# Fitting a minibinder to a Dietzia polyketide cyclase

Let's begin with the surface we want to cover. On this polyketide cyclase from Dietzia, it is a largely hydrophobic patch, where a helical stretch rich in valine and leucine lies beside strands and loops. A few polar side chains and exposed backbone groups offer hydrogen bonds.

Here is the target: MHPCEPVGLDYTATARFRFSNSVDIPATPAQLFEIFLDADAWPRWAGVITKVVWTSDPPHGVGTTRTVHMLGGLVGDEEFLAWETGRHMAFRFTACSLRAVRAFAEAYDIEPTDRGCRLTWTLALHGNAPTNLSLTVVRPVMNLLFRRFLRTLAALAAERYAGRAG

And here is our starting design, an 83-residue helical minibinder that meets the patch mainly through its fourth helix: EEEEEEEEEEEEEEELLELVLEAFAEATTSDDTKKKIKKKAKKLGKKDDADEVLKFLRSVFGDEEGEGLFLGFMVLILAKPEQ

Predicted complex (target, then binder):
């Protein structure tokens, strides 16, 4: 595990590479947050993730930690920088198994809608020179991929909460 | 119809992967090595092979360069329709 740059909340607005995508979720903001708290849900919609383990004790909030396992045996240690149940959460990598990843952060913003909620998911990162070159080349594909992940999240929410959100 | 769309997406993903590999390989490897990398990457382009792709890229380019290419490759693998 290699330490990452200790970025703050502003990094999701200032990072060299930022990807921000939105989806309508057929579940309430509270129900969506239940999915985020469920470690076993993450691999079902975020296809890069293979396992999530909460590494700090409840109650969860700012300073909560978790470890995410990803394809290729990649591992990231995360620390939450913001936690507003049903509204917003954000976290950063504190360490990564790849030295190529210098900084990484995510923010999730939730707005209530008539049919559930609207989630905006922002990913922010930069890396070493080869990583930044790769990100530049695959940038259009990354947004396509993240929108597909979000559609899968919406489908998961529909499956879990059909008839409850209403 | 569906096979044509899927084949067209595979060709686009393959071109993006080749573009990334060529941009990096042009600075560091011979033409013969570039061909080997393209063949290997194409054969290893499934989710179940992700750790083998990372190992391969590290062996050819070194740890930091190989890791950077792997991140681009992983995006292309995950963007395929059958996750």
């Amino acid at each position: 595990m290699h330490p990452c740059e200790p970025v703050g909340l502003d990094y999701t607005a200032t990072a060299r590479f930022r990807f921000s995508n939105s989806v309508d979720i057929p579940a309430t903001p509270a129900q969506l947050f239940e999915i985020f708290l469920d470690a076993d849900a993450w691999p079902r919609w975020a296809g890069v993730i293979t396992k999530v383990v909460w590494t700090s004790d409840p109650p969860h909030g700012v300073g909560t930690t978790r470890t995410v396992h990803m394809l290729g045996g990649l591992v990231g240690d995360e620390e939450f920088l913001a936690w507003e149940t049903g509204r917003h959460m954000a976290f950063r990598f504190t360490a990564c198994s790849l030295r190529a990843v210098r900084a990484f952060a995510e923010a999730y913003d939730i707005e209530p809608t008539d049919r559930g909620c609207r989630l905006t998911w922002t990913l922010a990162l930069h890396g070493n020179a080869p990583t930044n070159l790769s990100l530049t080349v695959v940038r259009p594909v990354m947004n396509l991929l993240f929108r597909r992940f979000l559609r899968t999240l919406a489908a998961l929410a529909a499956e879990r909460y059909a008839g409850r959100a209403g | 119809e569906e096979e044509e769309e899927e084949e067209e997406e595979e060709e686009e993903e393959e071109e993006l992967l080749e573009l990334v590999l060529e941009a990096f390989a042009e600075a560091t490897t011979s033409d013969d090595t570039k061909k080997k990398i393209k063949k290997k990457a194409k054969k290893l382009g499934k989710k179940d092979d992700a750790d083998e792709v990372l190992k391969f890229l590290r062996s050819v380019f070194g740890d930091e360069e190989g890791e950077g290419l792997f991140l681009g490759f992983m995006v292309l693998i995950l963007a395929k329709p059958e996750q």

Every structure and outcome here comes from computational prediction, and none has been measured. Each variant is built on the best design so far, which we call the parent sequence, and is compared with it.

## E67Q

Binder E67, in helix 4, rests against target L98 and hydrogen bonds to the backbone of target R99 and A100. Glutamine keeps its size and removes its charge.

The thing to know about E67Q is that it is predicted to weaken the interaction. The variant has no reliable placement on the target. A plausible reason is that a neutral amide accepts those backbone hydrogen bonds less well than a carboxylate. We keep the starting design.

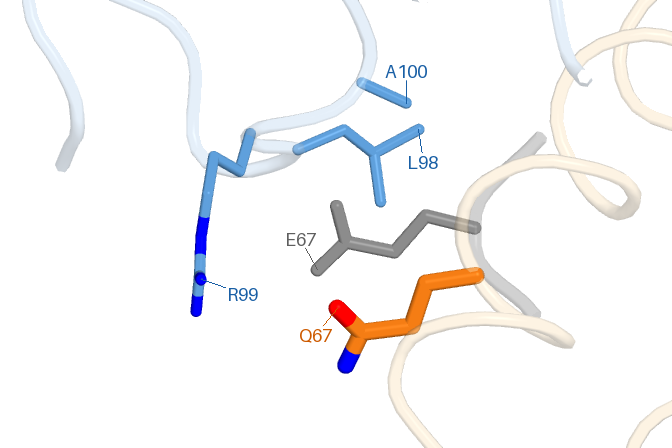
E67Q beside target L98, R99 and A100, with the old side chain in gray, the new one in orange and the target residues in blue. Only one of the repeated predictions is pictured each time, with dashes for its possible hydrogen bonds; the text goes by what most predictions agree on, which may be fewer bonds.

## L71I, V75P and L78T

These changes all lie in helix 4. Binder L71 touches target L98 and T131, while binder V75 touches target V138, V141 and M142. Binder L78 meets target V48, L71 and L145, and its backbone hydrogen bonds to target R148.

Under these changes, the modelled interface becomes much stronger, and this variant is our new parent sequence. Binder I71 now meets target L74, V101 and T131, P75 meets target V48 and M142, and T78 meets target G47, V48 and F149. The backbones of binder G68 and L69 gain hydrogen bonds to target T131 and S134, respectively, while binder V20, K47 and D51 lose contacts.

Proline and beta-branched residues constrain the backbone, so the helix may be settling into a better seat. This variant cannot tell us which change is responsible.

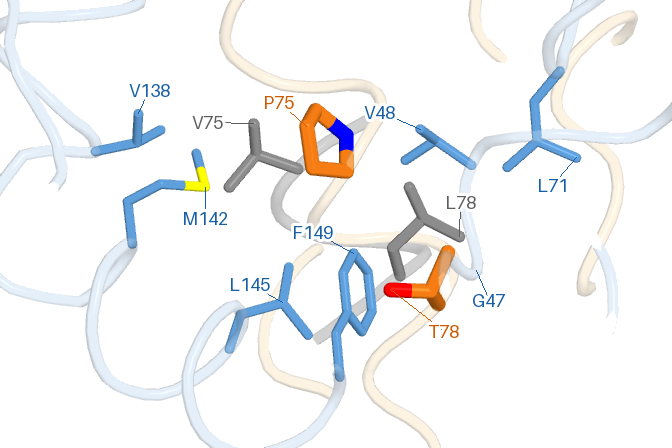
L78T and V75P with target G47, V48, L71, V138, M142, L145 and F149.

## K36E and L76V

Binder K36, in helix 2, has no lasting contact with the target. Binder L76, in helix 4, lies against target V138.

By prediction, this variant may well bind far less tightly than the parent sequence. Neither new residue holds a contact, and binder L69 loses its hydrogen bond to target S134. Valine may be too short to reach the target, although the charge reversal could also contribute. We keep neither change.

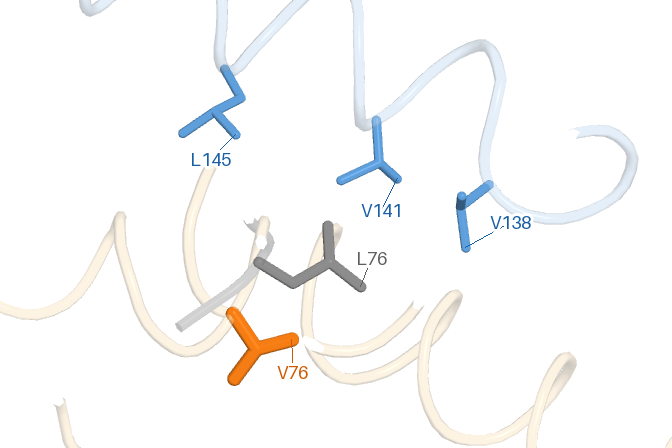
L76V with target V138, V141 and L145.

## F70D and G72K

In helix 4, binder F70 lies against target G72, and the binder's own G72 makes a backbone hydrogen bond to target S134.

Introduced into the binder, F70D and G72K give a predicted affinity that is severely compromised. No dependable bound arrangement emerges. Burying charges against this greasy surface is probably costly, and lysine may not fit where glycine allows a close approach, but we cannot separate these effects.

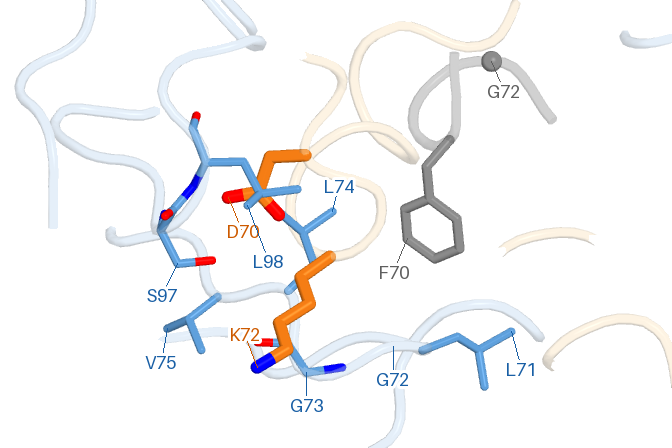
G72K and F70D, laid onto the parent's pose, with target L71, G72, G73, L74, V75, S97 and L98.

## L17A, K55S and E82M

Binder L17 in helix 1 and K55 in helix 3 make no steady contact with the target. Binder E82, in the tail, only grazes target R148.

The thing to know about this combination is that it greatly weakens the computed interaction. None of the new residues engages the target. Binder L69 loses target S134, and target L74 trades binder I71 for binder F70 and M74. The effect looks indirect, perhaps arising from altered packing within the binder.

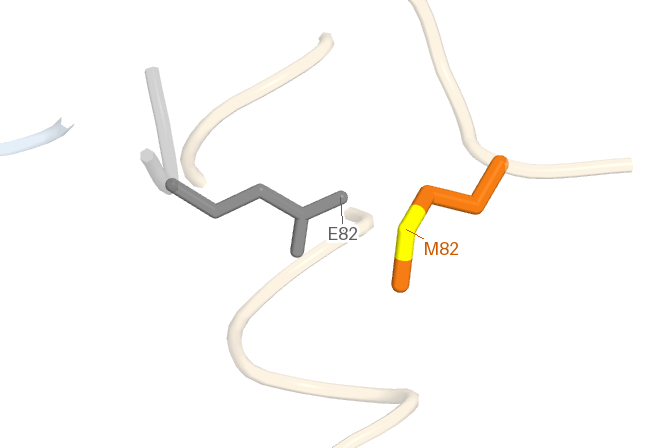
E82M, with the old binder laid onto the new pose and no target residue near enough to draw.

## A23T, F24L and E67Q

In helix 1, binder A23 has no steady target contact, while F24 leans on target L133 and V137. In this parent sequence, binder E67 simply rests on target L98.

Under these changes, the interface is expected to become weaker. Binder T23 brushes target V137, L24 loses the ring's contacts, and Q67 stays on target L98. A salt bridge appears between binder E13 and target R148, but binder F73, L76 and T78 lose contacts. Removing the aromatic ring may loosen this edge of the interface, though that change is not isolated here.

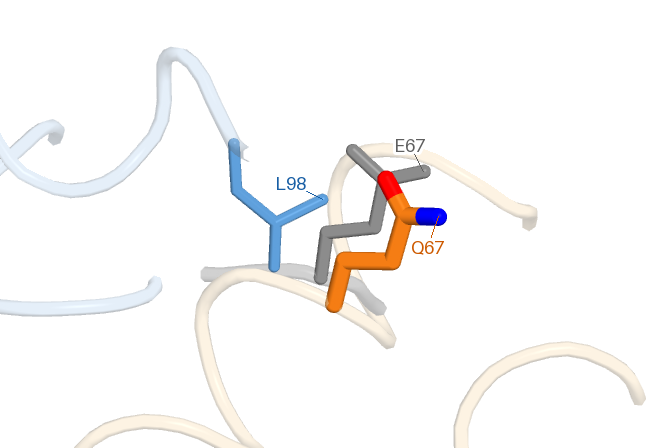
E67Q, as part of the combined variant, with target L98.

## E67Q in the current parent sequence

Now binder E67, lying against target L98, is the only residue changed.

Taken alone, the E67Q variant is predicted to bind about as tightly as the parent sequence, which we retain. Binder Q67 keeps the contact with target L98, and some neighboring contacts shift.

Why does this differ from the starting design? There, glutamate makes hydrogen bonds to the target backbone. Here it only packs, which glutamine can presumably do as well. This also points toward the helix 1 changes as the source of the previous variant's loss.

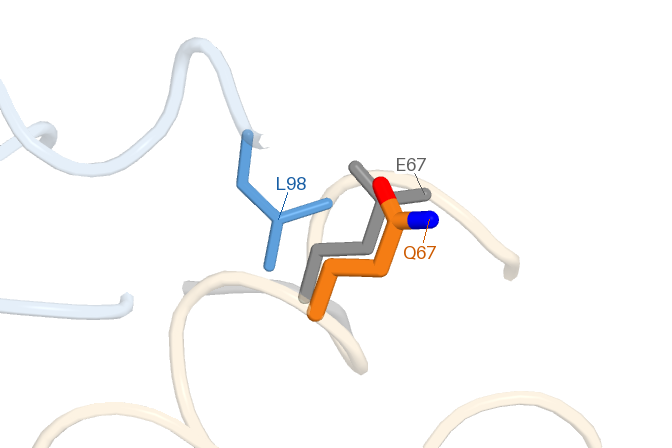
E67Q on its own, with target L98.

## T28I

Binder T28 sits in the loop after helix 1, without a persistent target contact.

Introduced into the binder, T28I gives an improved predicted affinity, and we carry it forward in the parent sequence. Isoleucine makes no steady target contact either, although binder M74 now reaches target L74. The more hydrophobic side chain may adjust the binder's own packing, but the contacts do not establish a cause.

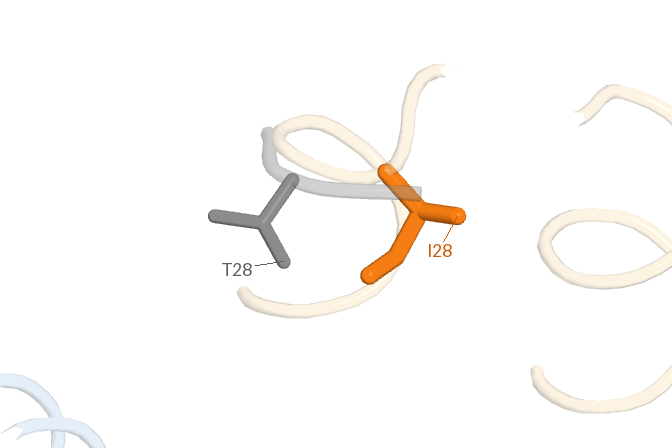
T28I, with no target residue close enough to show.

## M74Y

Binder M74, in helix 4, nestles among target V48, L71 and L74.

The thing to know about M74Y is that it sharply weakens the modelled interaction, leaving no trustworthy pose. Methionine can bend to fit between aliphatic side chains. Tyrosine's rigid ring and polar hydroxyl probably suit that space poorly.

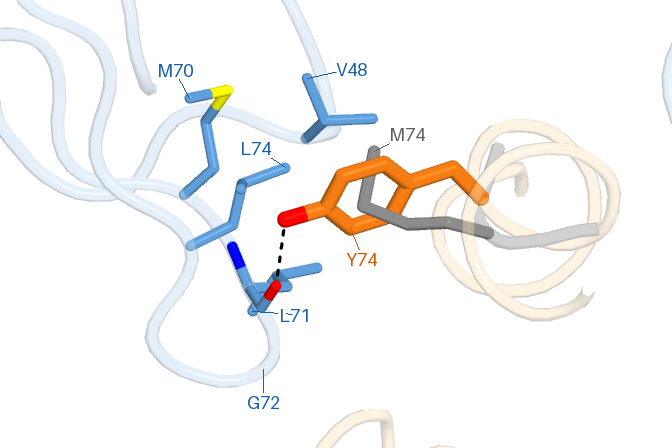
M74Y with target V48, M70, L71, G72 and L74.

## I71L

This change restores the starting residue in helix 4, where binder I71 touches target L74, V101 and T131.

Under I71L, the predicted interface becomes much weaker. Yet leucine keeps those partners and adds target L98 and A100, so touching more residues need not mean fitting better. Isoleucine's branching near the backbone may match this site more closely. The reversal supports a role for I71 in the earlier combined gain.

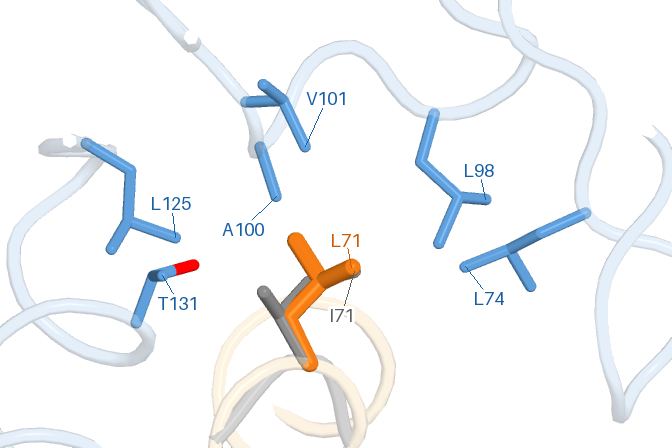
I71L with target L74, L98, A100, V101, L125 and T131.

## E65D

Binder E65, early in helix 4, rests on target P130. Aspartate keeps the charge on a shorter side chain.

Taken alone, the E65D variant is expected to bind far less tightly than the parent sequence. Binder D65 still touches target P130, while binder F73 loses target V137. The contacts hardly explain so large an effect, though aspartate's lower preference for helices may contribute.

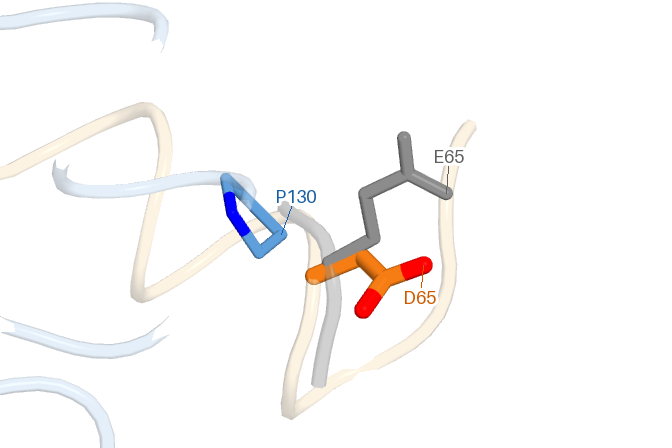
E65D with target P130.

## F73L

The ring of binder F73, in helix 4, spreads across target S134, V137 and V138.

Introduced into the binder, F73L gives a computed affinity that is badly compromised. Leucine holds no steady contact. Despite some new packing elsewhere, binder L69 loses its hydrogen bond to target S134, and binder I71 loses target L74. This position seems to need the ring's reach and breadth as well as its hydrophobicity.

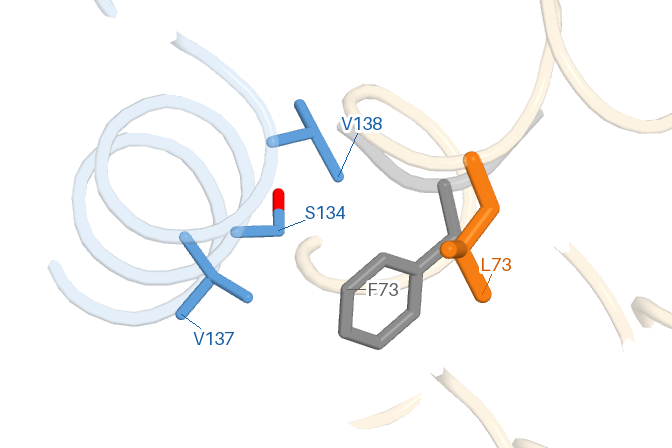
F73L with target S134, V137 and V138.

## A50Y

From helix 3, binder A50 sets its methyl group against target L71.

The thing to know about A50Y is that it is predicted to weaken the interaction greatly. The binder cannot be placed with confidence. Tyrosine is probably too bulky for a spot where the two proteins come this close.

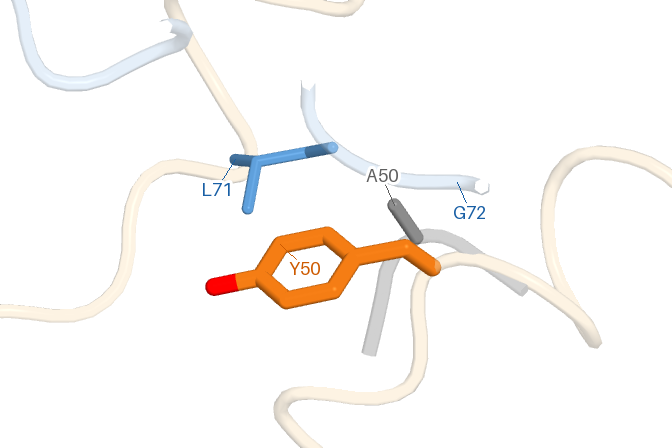
A50Y with target L71 and G72.

## L76M

In the current parent sequence, binder L76 in helix 4 only skims target V138, V141 and L145.

Under L76M, the modelled interface becomes far weaker, with no convincing bound position. Such light contacts do not readily explain that. Together with the variant containing L76V, it suggests that leucine's particular shape matters, perhaps also within the binder.

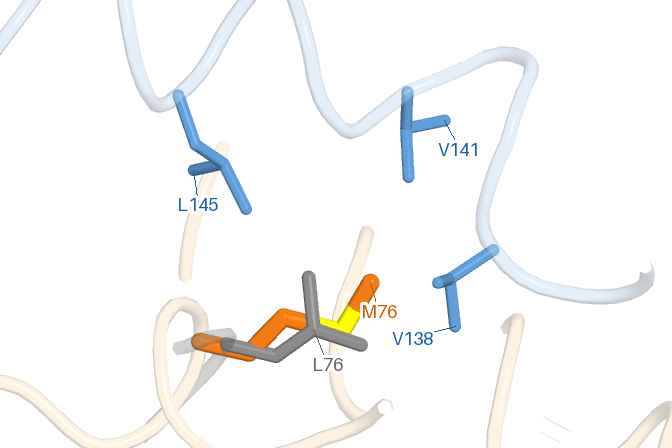
L76M with target V138, V141 and L145.

## V53I and F73L

Binder V53, in helix 3, has no steady target partner, while binder F73 covers target S134, V137 and V138.

By prediction, this variant may well bind much less tightly than the parent sequence. Neither new residue holds a contact. Binder V20, F24 and P75 find new partners, but binder G68 and L69 lose their hydrogen bonds to target T131 and S134. The result resembles F73L alone, so V53I apparently cannot make up for the missing ring.

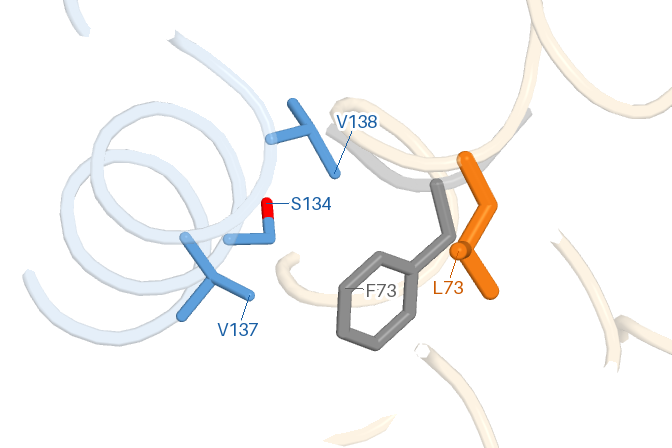
F73L, in the variant that also carries V53I, with target S134, V137 and V138.

## E13D and A27M

Binder E13, in the loop before helix 1, lies against target R148 and forms a salt bridge with it. Binder A27, in helix 1, has no lasting target contact.

Introduced together, E13D and A27M improve the predicted affinity, and both enter the parent sequence. Binder D13 gives up the salt bridge and binder G68 loses a hydrogen bond to target S134, but binder M27 now reaches target V137. The added hydrophobic packing may outweigh those losses, although neither change is tested alone.

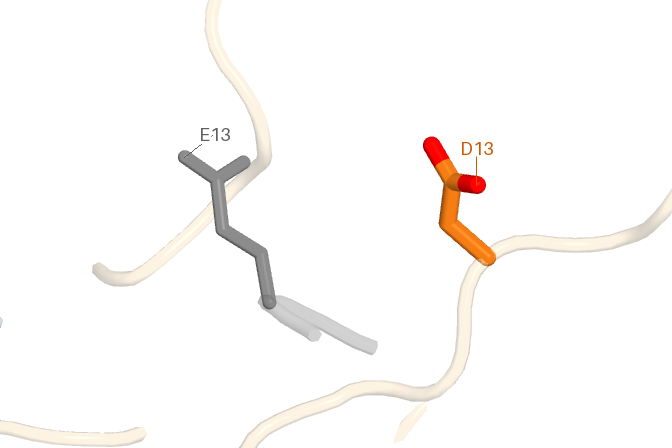
E13D, with the old binder laid onto the new pose and no target residue within drawing distance.

## The resulting design

That variant is the best overall, carrying E13D, A27M, T28I, L71I, V75P and L78T. Its interface is confidently modelled and is predicted to be far better than the starting one.

Here is its sequence: EEEEEEEEEEEEDEELLELVLEAFAEMITSDDTKKKIKKKAKKLGKKDDADEVLKFLRSVFGDEEGEGLFIGFMPLITAKPEQ

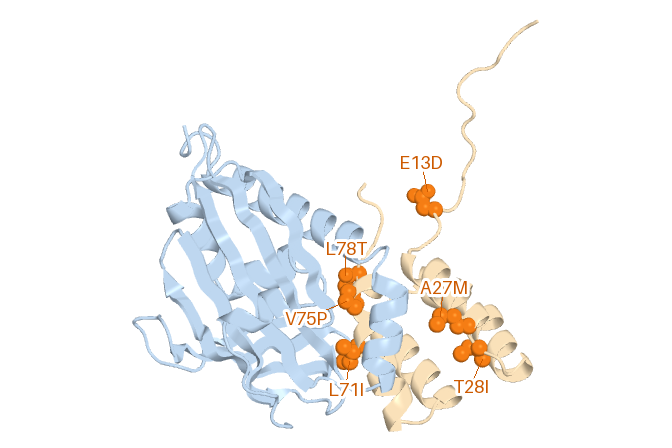
The whole final complex, with the target in pale blue, the binder in pale orange and the side chains that differ from the start as orange spheres.

## What this target wants

The predictions favor a closely seated, mostly hydrophobic helix 4. On the binder, that means beta-branched I71 against target L74, V101 and T131, aromatic F73 across target S134, V137 and V138, and flexible M74 among target V48, L71 and L74. They also favor leucine at binder position 76, and P75 and T78 as a set with I71. The backbones of binder G68, L69 and G72 supply hydrogen bonds to target T131 and S134.

Around that core, the favored binder has a small A50 against target L71, hydrophobic F24 and M27 on target V137, isoleucine at 28 and glutamate at 65. The charge at binder position 67 seems to matter only when that side chain bonds to the target backbone.

The predictions argue against tyrosine at binder positions 50 and 74, charges introduced together at 70 and 72, and even the mild-looking swaps I71L, E65D, F73L and L76M. On this surface, they favor side chains matched in shape as well as in hydrophobicity.